Client: My target is Exosporium protein C from an unclassified Bacillus, or possibly one domain of it. Its sequence is: MTRLLDARTSQNASFANSINVPLENEPVLIGVVGLNIYEATGPVTAQFSGTLSLEFRDVGVGEDVGVTIRVVRGVDLVADPTVYSATETYTLSNAGDITQAVVTFEGSDYNVVADDLLIYTVYVNNARLTGFMPFRIGPESFNAEVYDNS

My starting design is a 93-residue minibinder: HRRIRRVDIDANRNDLNAQAQIRRDDDGDLRVNILFLFDGRIFLLKLRLDEDGRILEARAEDLRDRRELDVRVLEFSRRGERARVVADMEIDD

The two are predicted to dock like this:
Amino acid sequence: MTRLLDARTSQNASFANSINVPLENEPVLIGVVGLNIYEATGPVTAQFSGTLSLEFRDVGVGEDVGVTIRVVRGVDLVADPTVYSATETYTLSNAGDITQAVVTFEGSDYNVVADDLLIYTVYVNNARLTGFMPFRIGPESFNAEVYDNS
Amino acid sequence: HRRIRRVDIDANRNDLNAQAQIRRDDDGDLRVNILFLFDGRIFLLKLRLDEDGRILEARAEDLRDRRELDVRVLEFSRRGERARVVADMEIDD
Repeated sequence: MTRLLDARTSQNASFANSINVPLENEPVLIGVVGLNIYEATGPVTAQFSGTLSLEFRDVGVGEDVGVTIRVVRGVDLVADPTVYSATETYTLSNAGDITQAVVTFEGSDYNVVADDLLIYTVYVNNARLTGFMPFRIGPESFNAEVYDNS
Repeated sequence: HRRIRRVDIDANRNDLNAQAQIRRDDDGDLRVNILFLFDGRIFLLKLRLDEDGRILEARAEDLRDRRELDVRVLEFSRRGERARVVADMEIDD
């Protein structure tokens, strides 16, 4: 029997243009959720989702820009397992245009090694090594929910 | 380099900067987990309080380094799922 154990949100910004943060090549933490799984009696599964918004400024015609998104079970990109990884890229058509994109992601996790607190973190970085740098402008949030499948 | 830092954490269920998970166990003790960001790092503060509100246990961990930190809780209060903690913690620079 499947039942909800916990659901959490992690919210940085609710509205477009409410933040203005460069998205660099170095991964940056944008979300953290801690889910209580203490009462689990069967296999634990999780579902997660999130959003961030990017603005592309002064990017040349035909240049590629993008974002890499990674969800980690745990807190550390190196030491803890990545359970979701995606890259979204954009090829811009017009020089000098400002283009905004709302990027959403969702995924799931299973084979969770049980303890009393299950943590997911989200890291994002600029997908390109060029000098073009998107800006995180909001909204920006991360959500997760966890189920006992006993 | 370790320093004693005073942290004043105002945690609710859903805030990125500080989240609290609060439950009462079968013995009647209050168990509080506070997951919070400080200087771009993720910390976990675990409290257990008895039915009279006395702190029975306080543990703190830097979750990236998986290292237990010395902690002394100075204040704790709770309103529903919101918790406020003032503590001195040994935090690396």

Where on the target does it sit?

Consultant: The site is mostly strands, including target residues D6 to N12, L29 to N36, L117 and I119, with loop residues such as Y38, V75, D80 and D116 around them. Nothing here is measured in a lab: the structures are predicted, and each effect is judged from the modelled interface.

Client: What does N14D do to the binder?

Consultant: The predicted effect is neutral. Either side chain lets this loop residue hydrogen-bond to target T9. D14 adds a backbone-to-backbone bond with target Q11, and binder L37 meets target L29, but without a clear benefit. The starting sequence remains the working design.

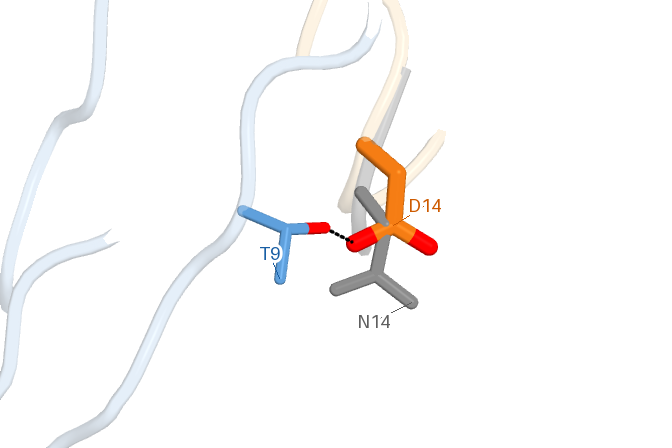
N14D beside target T9, with the old side chain gray, the new one orange and the target blue. In every panel, a dashed line is a polar contact in that particular model; only those that persist from model to model count as bonds in the text.

Client: And L16F, in the same loop?

Consultant: The calculation favors it. Leucine lies against target N12, G31 and V32; phenylalanine keeps those contacts and extends to L29 and I30. Binder L37 also settles against target L29. Glycine leaves the backbone exposed, and a broad, flat ring probably covers that surface and its nonpolar neighbors more fully. This mutant becomes the working design.

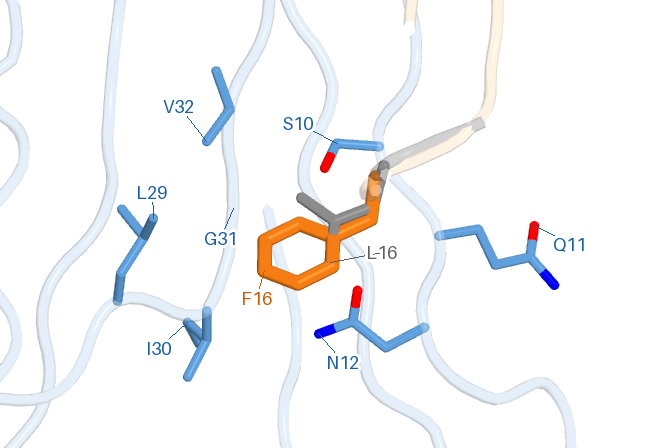
L16F with target N12 and L29 to V32.

Client: What about R66K?

Consultant: The calculation is indifferent. Lysine forms the same salt bridge to target D80 as arginine, so either positive side chain seems to serve on this strand. R66 stays.

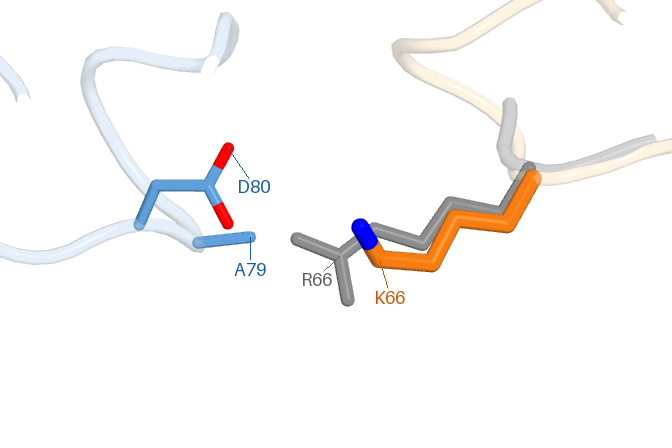
R66K near target A79 and D80.

Client: How does Q21I fare?

Consultant: Its predicted effect is positive. Glutamine, on the binder's second strand, rests against target R8 and G34 and hydrogen-bonds to the G34 backbone. Isoleucine gives up that bond but touches target R8, G34, N36 and L117, while binder R23 gains contact with target N36. Branched nonpolar residues suit strands, and the wider packing apparently outweighs the lost bond. I21 joins the working design.

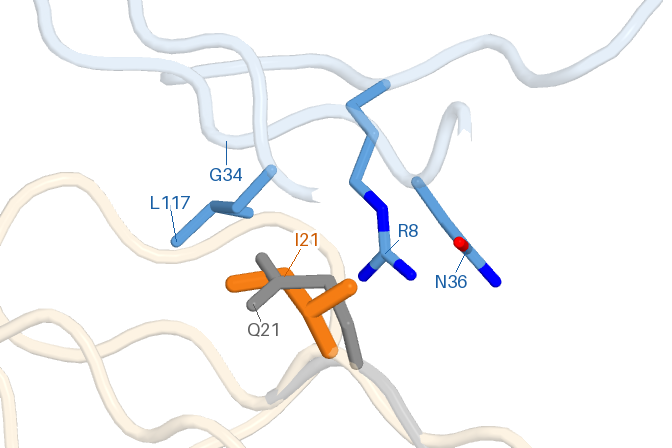
Q21I among target R8, G34, N36 and L117.

Client: Further along that strand, R24I?

Consultant: There is no real predicted change. Neither arginine nor isoleucine makes a lasting contact with the target here, so the working design keeps R24.

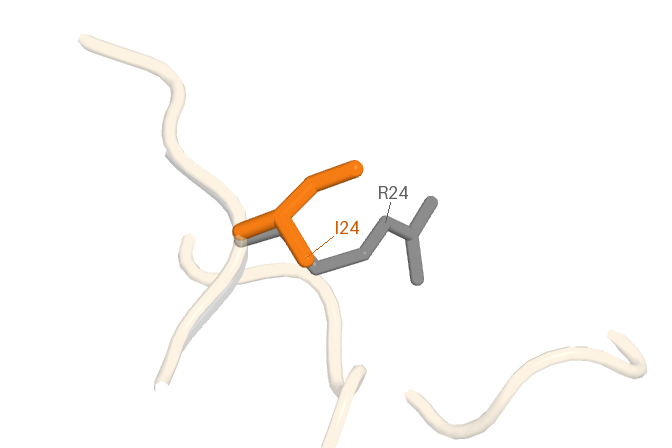
R24I, with no target residue close enough to draw.

Client: What happens with Q19S?

Consultant: The mutant comes out about level with the working design and is not adopted. Glutamine hydrogen-bonds to the backbone of target V32 and G34, whereas the short serine holds no consistent contact. Binder N14 gains a backbone bond to target T9, which might compensate, or the glutamine's bonds may simply add little.

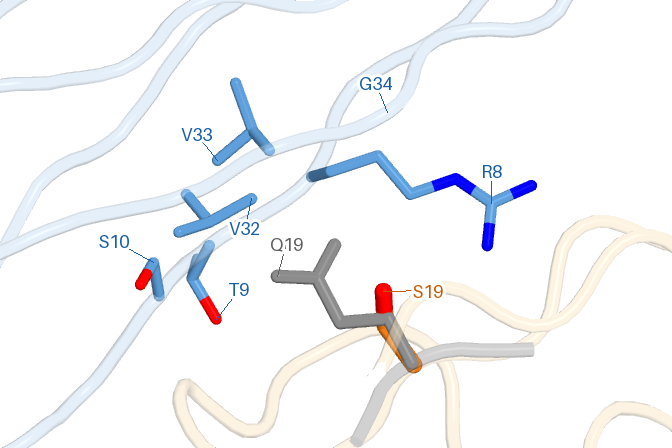
Q19S with target R8 to S10 and V32 to G34.

Client: Suppose I combine R13L+F16H+R64Y?

Consultant: That combination is disfavored by the calculation. L13 still touches target R8, but loses arginine's salt bridge to D6 and its bond to the A7 backbone. H16 gains a hydrogen bond to target S10 while letting go of L29 and V32. Y64 rests on target D76 instead of bonding to Y123, and binder N14 loses a backbone bond to target Q11. Lost charge pairing and reduced nonpolar packing are both plausible causes, but no single mutation can be blamed. None is kept.

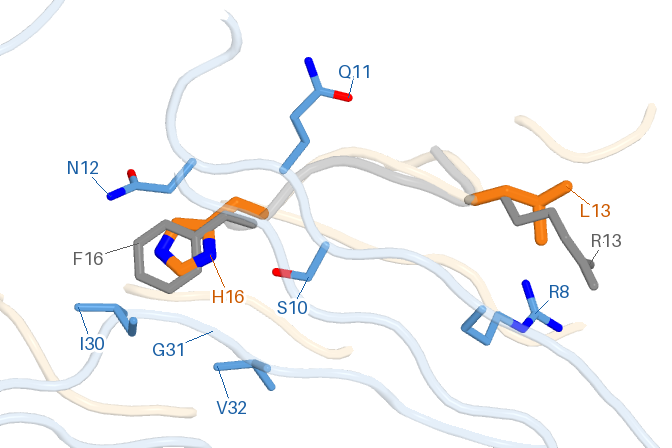
R13L and F16H with target R8, S10 to N12 and I30 to V32.

Client: What is the verdict on R23Y?

Consultant: This one is favored by the calculation. Arginine, on the second strand, lies against target N36 and Y38 and forms a salt bridge with D116. Tyrosine packs against all of them and hydrogen-bonds to D116. Nearby, binder K46 now makes a salt bridge to target D116, and binder D25 and D26 engage target Y38. The ring may fit this edge better while leaving the acid available to lysine. The working design takes Y23.

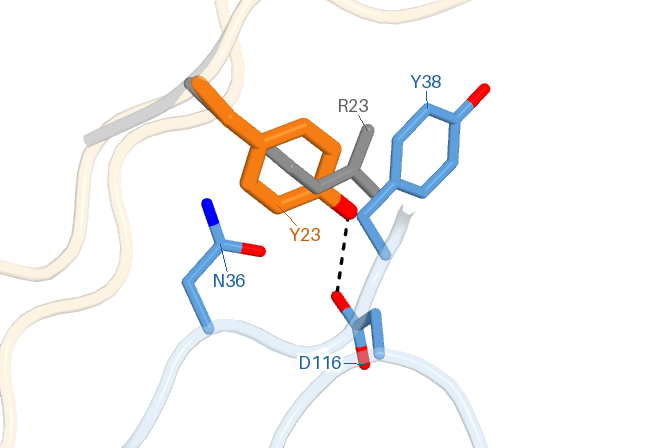
R23Y with target N36, Y38 and D116.

Client: With that tyrosine in place, what does R24I do?

Consultant: Again the predicted effect is neutral. Both side chains only graze target Y38, which gives the swap little to act on. R24 remains.

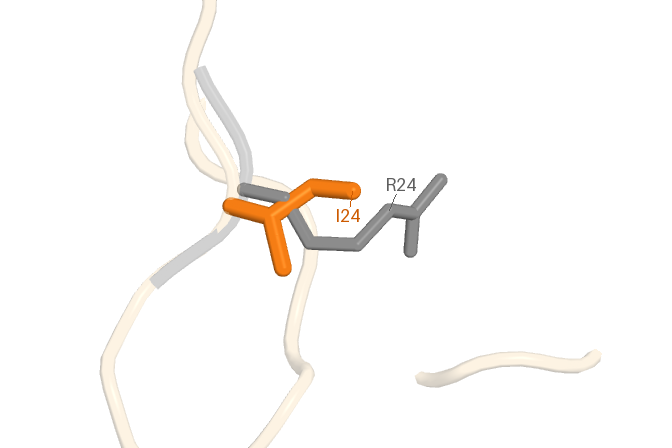
R24I, with no target residue near enough to appear.

Client: And Q19N?

Consultant: The effect is predicted to be negative, so Q19 stays. Asparagine, one carbon shorter, keeps the bond to the backbone of target G34 but loses the one to V32. That alone is a poor explanation, since serine loses both without penalty in an earlier working design. The contacts leave the cause unresolved.

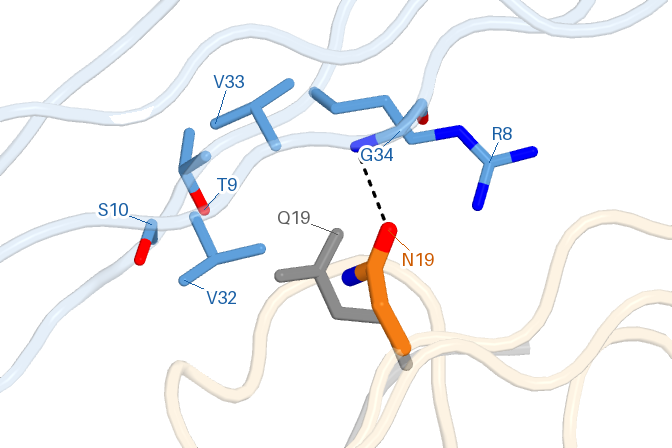
Q19N with target R8 to S10 and V32 to G34.

Client: How about R24I+K46R+S77R?

Consultant: Together they are favored, and all three enter the working design. R46, on the fourth strand, retains lysine's salt bridge to target D116. I24 still only brushes target Y38, position 77 stays off the interface, and binder D25 loses its contact with Y38. These contacts do not explain the gain. Arginine might hold the acid with better geometry, but K46R is not isolated; we know only that R24I alone is neutral.

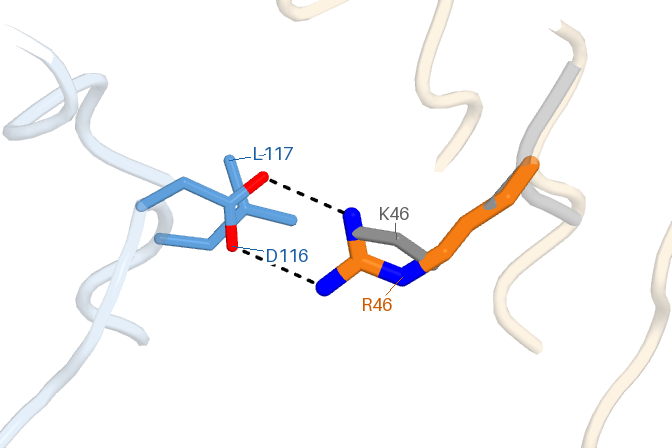
K46R beside target D116 and L117.

Client: What comes of I34L+E51P+L69V?

Consultant: The calculation shows no preference. None of these binder positions, one in a strand and two in loops, engages the target before or after. Binder N14 stops packing against target T9, at no evident cost. The working design is unchanged.

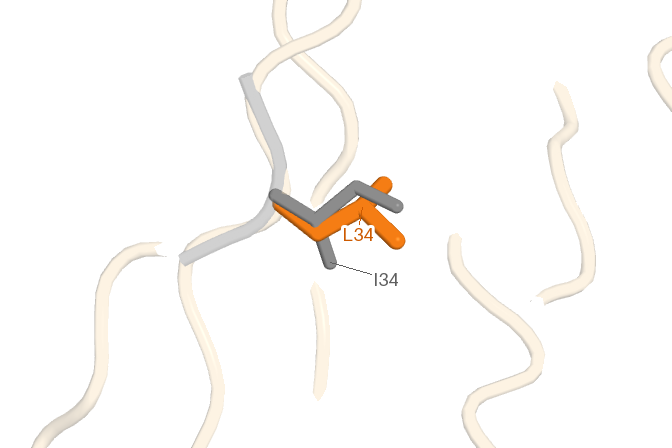
I34L, with no target residue within drawing range.

Client: And I22L+D26N+R46F?

Consultant: The predicted effect is strongly negative, and the mutant is set aside. Position 22 only skims target R8 and N36 either way, and N26 keeps the hydrogen bonds to target Y38 while adding packing, as does binder D25. F46, however, loses the salt bridge to target D116 and finds no replacement, and binder L35 slips off target V32. Leaving that acid without its positive partner is the likeliest cause, though the mutations are not separated.

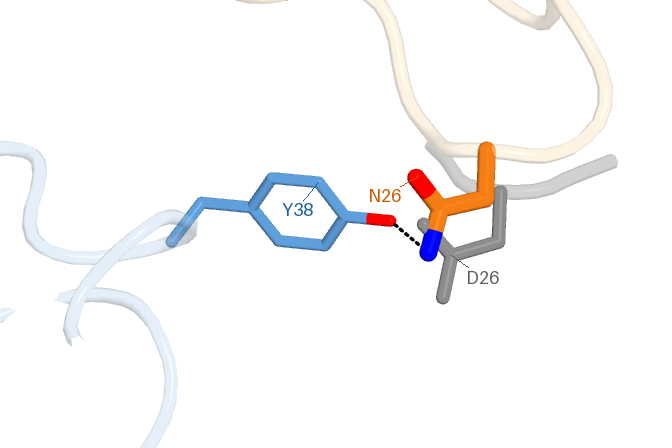
D26N beside target Y38.

Client: What does A20P do?

Consultant: It is neither favored nor disfavored. The backbone hydrogen bond to target R8 survives, presumably through the carbonyl, since proline has no amide hydrogen. Binder Q19 gains contact with target V33, and binder I22 a backbone bond to target N36, without a net advantage. A20 is retained.

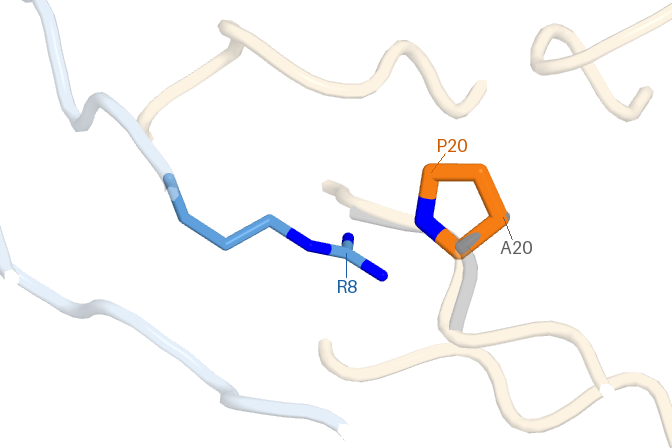
A20P next to target R8.

Client: Near the C-terminus, E90L?

Consultant: The prediction hardly moves. This strand position is out of contact with the target as either residue, and the only loss is binder N14's packing on target T9. E90 stays.

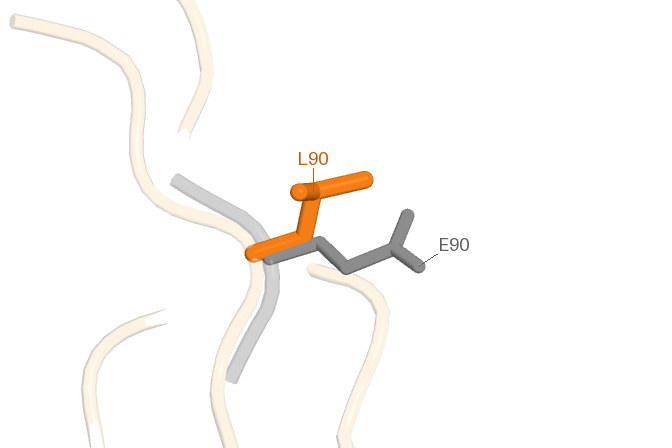
E90L, with no target residue close enough to show.

Client: What about L37P?

Consultant: The calculation disfavors it, so L37 is kept. Proline still touches target L29, and binder Q19 even gains a bond to the backbone of target T9, so the contacts give no clear reason. Proline may disturb the third strand, whose pairing within the binder could need the amide hydrogen at this position.

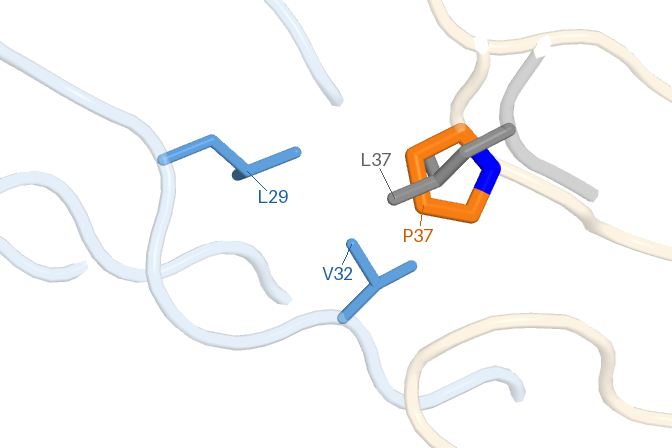
L37P with target L29 and V32.

Client: How does F16Y compare?

Consultant: Its predicted effect is about nil. Tyrosine still covers target N12, I30 and G31, but trades packing on L29 and V32 for a hydrogen bond to the L29 backbone. Binder N14 also loses its backbone bond to target Q11. The exchange seems even, consistent with a large aromatic ring being what matters. F16 remains.

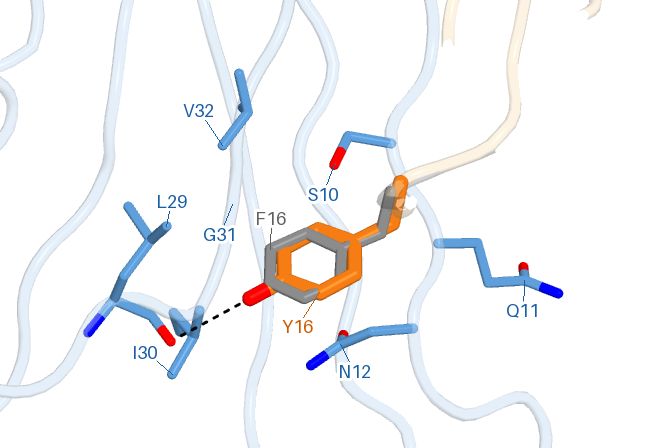
F16Y with target N12 and L29 to V32.

Client: And D26T?

Consultant: This mutant ties with the working design and is not carried forward. Threonine preserves the loop's hydrogen bonds to target Y38 and adds packing there, as does binder D25. The negative charge at position 26 therefore seems dispensable.

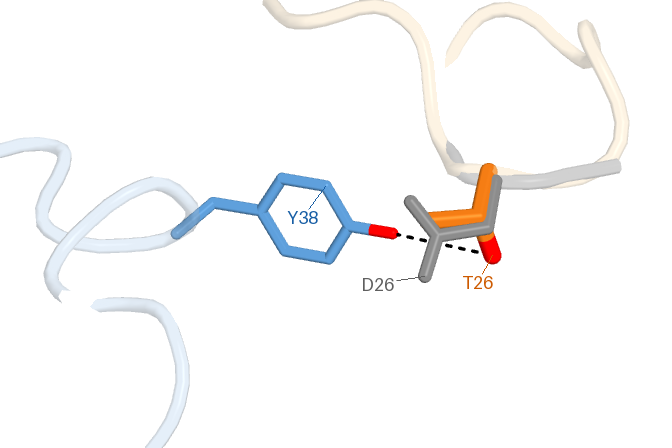
D26T beside target Y38.

Client: Which design is best overall?

Consultant: The one carrying L16F+Q21I+R23Y+R24I+K46R+S77R. The calculation strongly favors it over the start and models its interface confidently, although real binding is unknown. Its sequence is: HRRIRRVDIDANRNDFNAQAIIYIDDDGDLRVNILFLFDGRIFLLRLRLDEDGRILEARAEDLRDRRELDVRVLEFRRRGERARVVADMEIDD

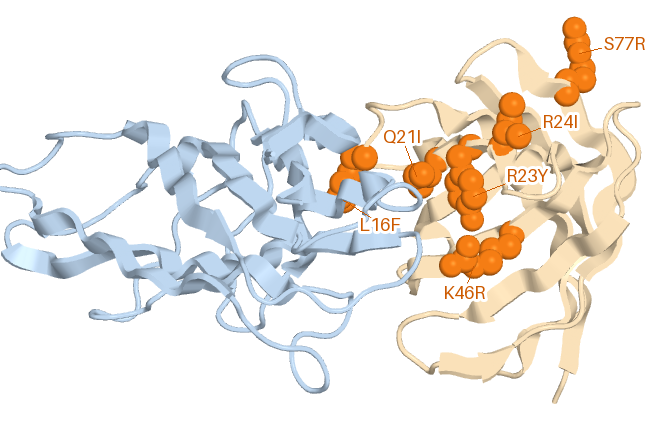
The final complex, with the target pale blue, the binder pale orange and the side chains that differ from the start as orange spheres.

Client: So what does this target want from a binder?

Consultant: The predictions favor broad packing across its strands, edged by polar partners. On the binder, that means phenylalanine or tyrosine at 16 over the target's G31 patch, isoleucine at 21 between target R8 and L117, and tyrosine at 23 against target N36, Y38 and D116. Binder L35, L37, I42, L44 and L63 complete the nonpolar face over target L29, V32, V75, L117 and I119, though only L37 among them is varied.

Positive side chains face the target's acids: binder R46 at D116, R13 at D6, and arginine or lysine at 66 for D80. The case for R46 and R13 rests on combined mutants. Binder positions 14 and 26 tolerate the small polar alternatives tried, which keep their bonds to target T9 and Y38.

The predictions argue against proline at 37, asparagine at 19, and the combinations that remove the charge at 46, or at 13 and 64 while putting histidine at 16. Mutations confined to positions away from the target make little difference, and an added contact does not by itself mean stronger predicted binding.